The target, a transporter from Variovorax (possibly a single domain of it): MNPDIQLRHDVFAQLNWDPAVNACDVDVCVENGVVTLRGEVADEAQRQAAERAARRTEGLTTLQNRLIVRDSAGLHTLTQRTA

The starting binder, a nanobody numbered sequentially along its chain: QVQLVESGGGLVQPGGSLRLSCAASGSSSSISYMGWYRQAPGKQRELVAHISYEGRALYADSVKGRFTISRDNAKNTVYLQMNSLKPEDTAVYYCNELNIYDSGSSRGSARAYNSWGQGTQVTVSS

The site is mainly a helical stretch of the target, from Ile5 to Trp17. Polar Gln6, Arg8, His9 and Asp10 lie toward one end, followed by a greasier surface of Phe12, Ala13 and Trp17. The nanobody reaches it with all three CDR loops, making most of its contacts through CDR3. All structures and outcomes here are computed, with a model's rating of the interface standing in for measured binding.

## Mutant 1: position 110

Serine in place of Ala110, in CDR3, scores level with the starting design. Alanine rests against the target's Phe12, and serine keeps that contact while adding a hydrogen bond to the target's Arg8. The bond brings no evident gain, perhaps because water serves both partners equally well.

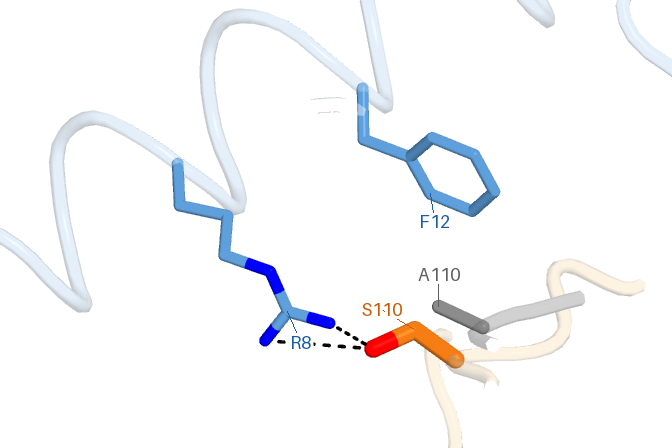
Serine in place of Ala110 beside the target's Arg8 and Phe12, with the old side chain gray, the new one orange and target residues blue. The close-ups each come from a single predicted structure, whose polar contacts are dashed; the discussion ignores those that don't recur across predictions.

## Mutant 2: positions 33 and 100

With tryptophan in place of Tyr33 and serine in place of Ile100, the predicted effect is negative. Tyr33, in CDR1, hydrogen-bonds to the target's Asp10 and lies against Ala13 and Trp17, while Ile100, in CDR3, covers the target's His9 and Phe12. The mutant cannot be placed reliably. Losing either the tyrosine hydroxyl or the isoleucine's nonpolar bulk could be responsible.

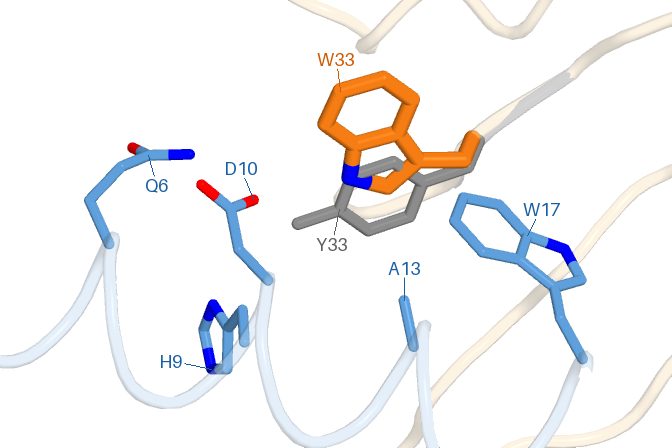
Tryptophan in place of Tyr33, laid onto the earlier pose, with the target's Asp10, Ala13 and Trp17.

## Mutant 3: position 98

Aspartate in place of Leu98 is predicted to diminish binding. This CDR3 leucine nestles among the target's Ala13, Asn16 and Trp17, and the model finds no dependable arrangement for the mutant. A carboxylate here would probably have to shed its water with no positive partner to compensate.

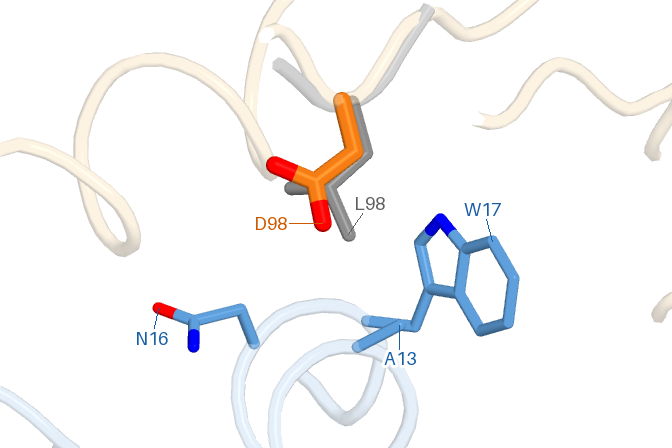
Aspartate in place of Leu98, laid onto the earlier pose, with the target's Ala13, Asn16 and Trp17.

## Mutant 4: position 110

Aspartate in place of Ala110 leaves the ranking essentially unchanged. It still touches the target's Phe12 and forms a salt bridge with Arg8, while the binder's Asn96 settles against the target's Trp17. As with serine, a new polar link to Arg8 is tolerated but goes unrewarded.

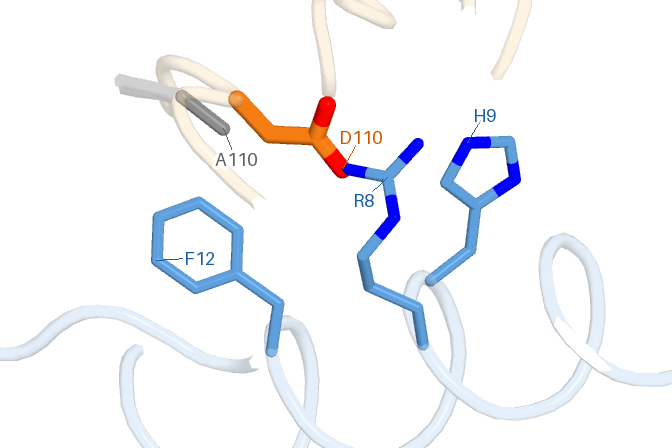
Aspartate in place of Ala110, with the target's Arg8, His9 and Phe12.

## Mutant 5: positions 110 and 114

Valine in place of Ala110, together with aspartate in place of Asn114, ranks worse. Before the change, Ala110 touches the target's Phe12 and Asn114, also in CDR3, hydrogen-bonds to the backbone of the target's Asn16. Afterward the binding mode is uncertain. Aspartate cannot donate a hydrogen bond as asparagine can, and valine's branching might strain the loop, but the two effects cannot be separated.

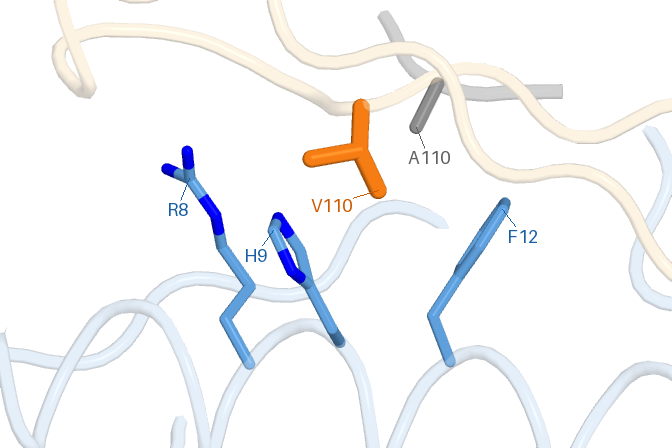
Valine in place of Ala110, with the target's Arg8, His9 and Phe12.

## Mutant 6: positions 100 and 110

A mutant with proline in place of Ile100 and serine in place of Ala110 scores below the best design so far, which is still the starting one. No trustworthy complex emerges. Since the serine alone was neutral, suspicion falls on the proline, which restricts the backbone and would cover the target's His9 and Phe12 less fully than isoleucine.

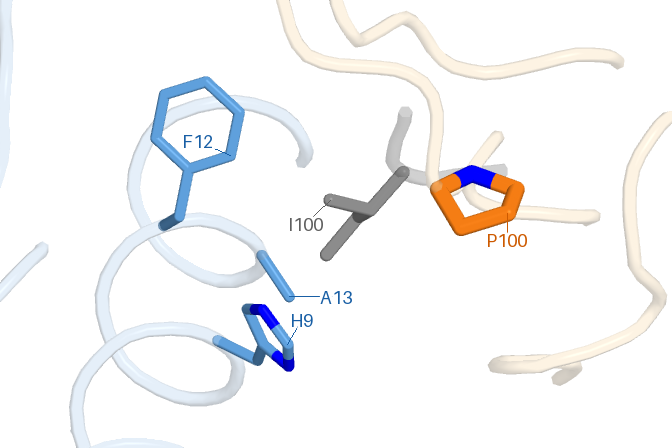
Proline in place of Ile100, laid onto the earlier pose, with the target's His9, Phe12 and Ala13.

## Mutant 7: position 56

Asparagine in place of the binder's Arg56 is inferior by the score. This CDR2 arginine lies along the target's Gln6 and makes a salt bridge with Asp10. Asparagine, short and neutral, cannot reproduce that pairing, which may be why the model no longer settles on an orientation.

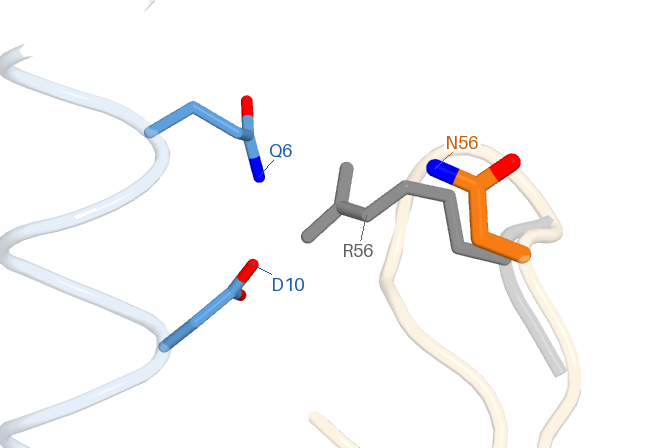
Asparagine in place of Arg56, laid onto the earlier pose, with the target's Gln6 and Asp10.

## Mutant 8: position 56

For leucine in place of the binder's Arg56, the predicted effect is negative, and the placement is again doubtful. Leucine could mimic the arginine's aliphatic stem beside the target's Gln6, but offers Asp10 nothing. With both a polar and a nonpolar replacement falling short, the long, positively charged side chain seems to be what counts.

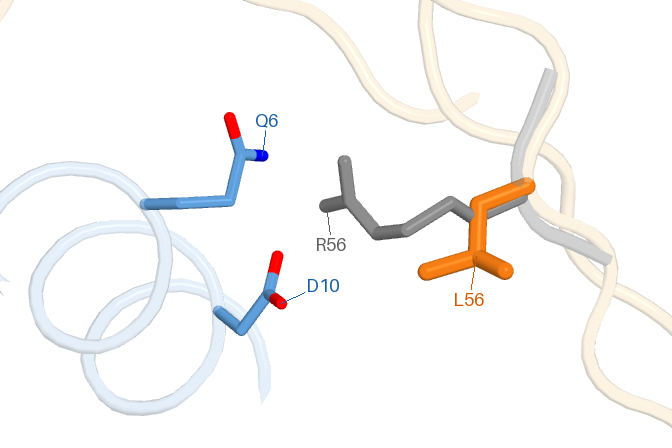
Leucine in place of Arg56, laid onto the earlier pose, with the target's Gln6 and Asp10.

## Mutant 9: positions 102 and 108

Tyrosine in place of Asp102, combined with asparagine in place of Gly108, ranks worse. Both positions are in CDR3, where Asp102 pairs with the charge of the target's Arg8 and hydrogen-bonds to His9, and the Gly108 backbone also bonds to Arg8. The mutant's contacts are too uncertain to read. Two links to Arg8 are disturbed at once, so neither replacement can be singled out.

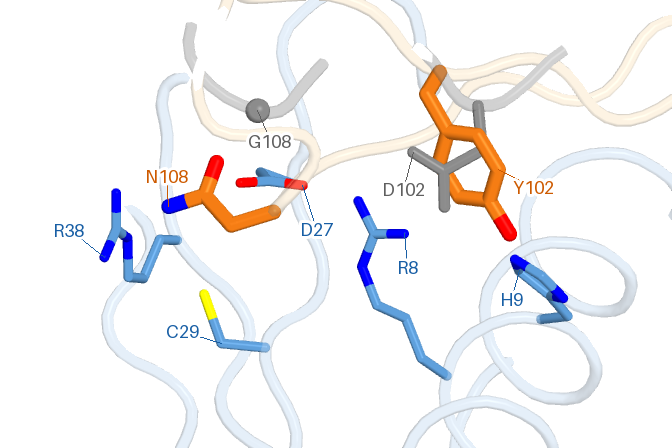
Tyrosine in place of Asp102 and asparagine in place of Gly108, laid onto the earlier pose, near the target's Arg8, His9 and Asp27.

## Mutant 10: position 110

Leucine in place of Ala110 is predicted to boost binding, and this mutant becomes the best design so far. Where alanine reaches only the target's Phe12, leucine spans both Phe12 and Arg8. Set beside serine and aspartate, it suggests that covering Arg8 with a nonpolar side chain is worth more here than bonding to its charged tip.

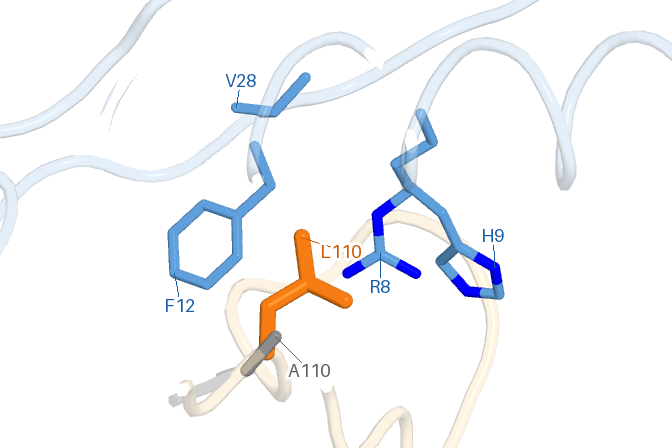
Leucine in place of Ala110, with the target's Arg8, His9, Phe12 and Val28.

## Mutant 11: positions 58 and 108

On the Leu110 design, phenylalanine in place of Leu58 plus leucine in place of Gly108 ranks about the same, and neither is kept. At binder position 58, in CDR2, both side chains only graze the target's Gln14. Gly108 now merely brushes the target's Arg8 and Asp27, and leucine makes firmer contact with Asp27. A greasy group against an acidic residue at the rim plausibly adds little.

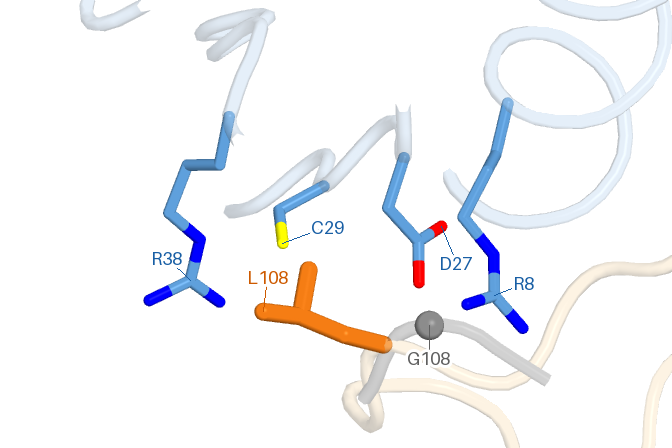
Leucine in place of Gly108, with the target's Arg8, Asp27, Cys29 and Arg38.

## Mutant 12: position 102

Tyrosine in place of Asp102, this time alone, scores above the Leu110 design and is carried forward. It gives up the salt bridge to the target's Arg8 and some packing against His9, but retains a hydrogen bond to His9. Elsewhere, the binder's Tyr33 closes on the target's Asp10, and Leu110 extends to His9, so the gain may come from better seating overall. In hindsight, mutant 9 may have suffered from Asn108 or from lacking Leu110.

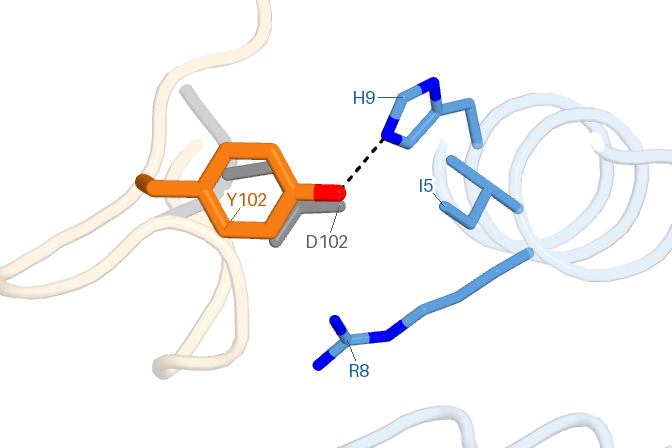
Tyrosine in place of Asp102, with the target's Ile5, Arg8 and His9.

## Mutant 13: positions 58 and 110

Isoleucine in place of Leu58 with serine in place of Leu110 scores far below the best design so far. The binder's Leu58 only skims the target, whereas Leu110 covers the target's Arg8, His9 and Phe12. No convincing complex is predicted for the mutant. Stripping away that cover is the likelier cause, though the isoleucine may contribute.

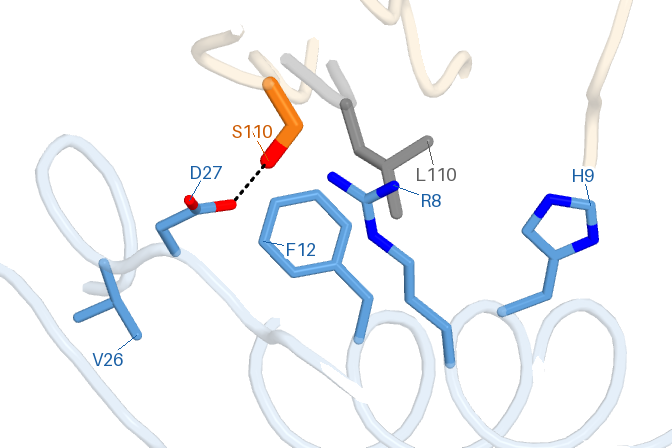
Serine in place of Leu110, near the target's Arg8, His9 and Phe12.

## Mutant 14: positions 50 and 100

With methionine in place of His50 and tryptophan in place of Ile100, the predicted effect is strongly negative. His50, in CDR2, leans on the target's Trp17, and Ile100 fits against His9, Phe12 and Ala13. The model cannot position the mutant with any assurance. An indole may be too large for the isoleucine's space, or methionine may be a poor substitute for a ring beside Trp17.

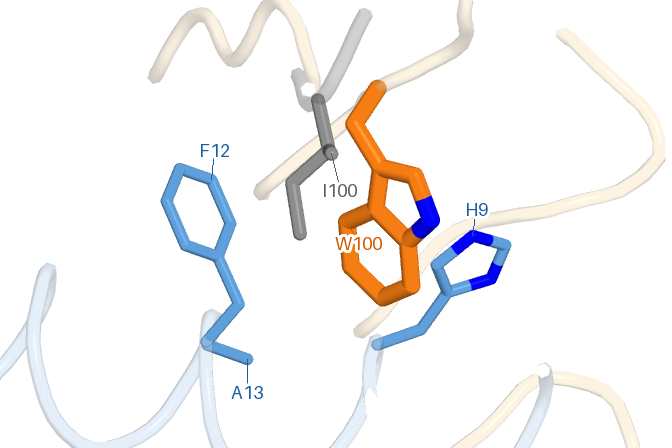
Tryptophan in place of Ile100, with the target's His9, Phe12 and Ala13.

## Mutant 15: position 102

Histidine in place of Tyr102 ranks worse, so the tyrosine stays. Both hydrogen-bond to the target's His9, and the mutant even gains contacts, from the binder's Tyr33 to His9 and from its Ala112 to the target's Phe12. The contacts do not account for the drop.

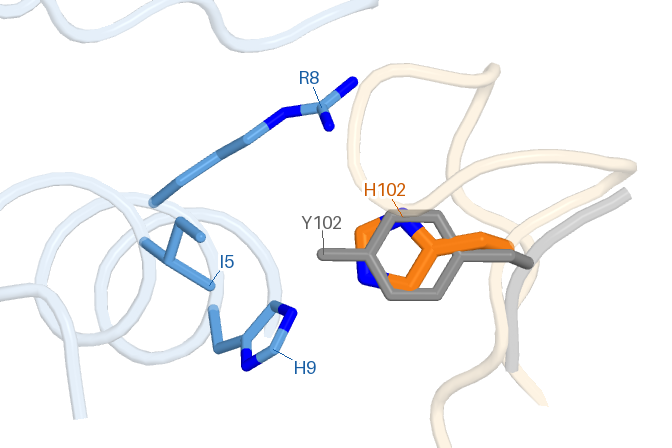
Histidine in place of Tyr102, with the target's Ile5, Arg8 and His9.

## Mutant 16: positions 34 and 58

Arginine in place of Met34, together with phenylalanine in place of Leu58, is superior by the score, and both are kept. Neither side chain at position 34, in CDR1, contacts the target consistently. Phe58, however, lies against the target's Asp10 and Trp17, where leucine only skimmed the surface. The binder's framework joins in, with Tyr37 hydrogen-bonding to the Trp17 backbone and Leu47 touching that residue.

In exchange, the binder's Asn96 loses its bond to the target's Trp17, Ile100 leaves His9, and Ala112 leaves Asn16. Fuller enclosure of Trp17 is a plausible explanation for the gain. Yet Phe58 made no such contacts in mutant 11, so Arg34 or the changed background may matter too.

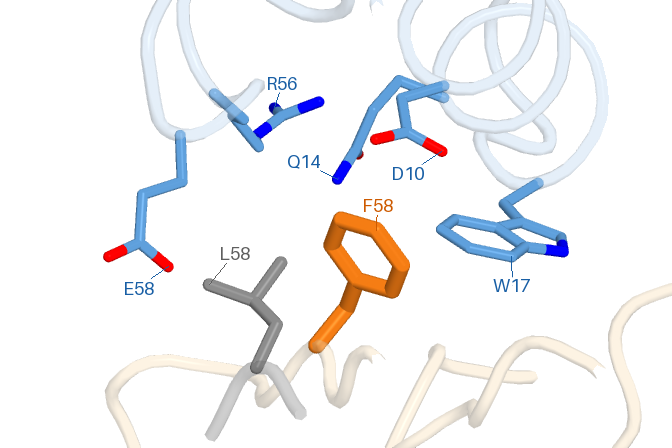
Phenylalanine in place of Leu58, near the target's Asp10, Gln14 and Trp17.

## The final design

The best design overall carries Arg34, Phe58, Tyr102 and Leu110. It ranks far better than the start, and its interface is predicted with confidence.

Its sequence: QVQLVESGGGLVQPGGSLRLSCAASGSSSSISYRGWYRQAPGKQRELVAHISYEGRAFYADSVKGRFTISRDNAKNTVYLQMNSLKPEDTAVYYCNELNIYYSGSSRGSLRAYNSWGQGTQVTVSS

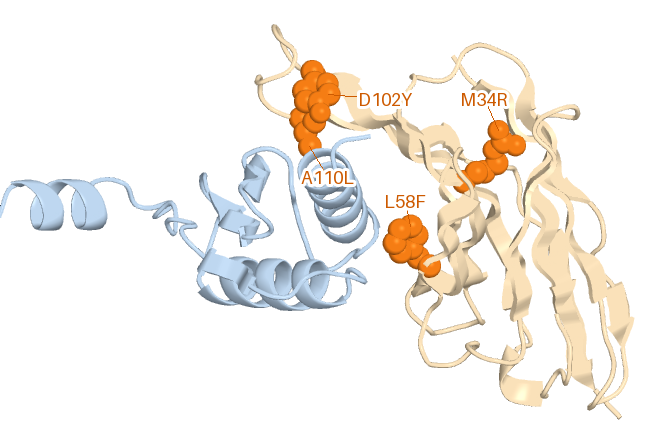
The whole final complex, with the target pale blue, the binder pale orange and side chains that differ from the start as orange spheres.

## What this target wants

The predictions favor nonpolar cover along the target's helix, with a few well-placed polar anchors. The target's Trp17 is surrounded by the binder's Tyr33, Tyr37, Leu47, His50, Phe58 and Leu98, so rings and leucines suit that end. At the target's Asp10, the favored partners are a long, positive side chain at binder position 56 and the hydrogen-bonding tyrosine at 33.

Around the target's Arg8, His9 and Phe12, the predictions favor leucine at binder position 110 and tyrosine at 102, with isoleucine retained at 100. Serine, proline and tryptophan at 100 all appear in lower-ranked mutants, though always with a second replacement.

By these predictions, the things to avoid are a carboxylate at binder position 98, a neutral replacement at 56 and histidine for Tyr102. Extra polar bonds from position 110 to the target's Arg8 bring no predicted benefit, and the salt bridge from 102 appears dispensable once Leu110 is present.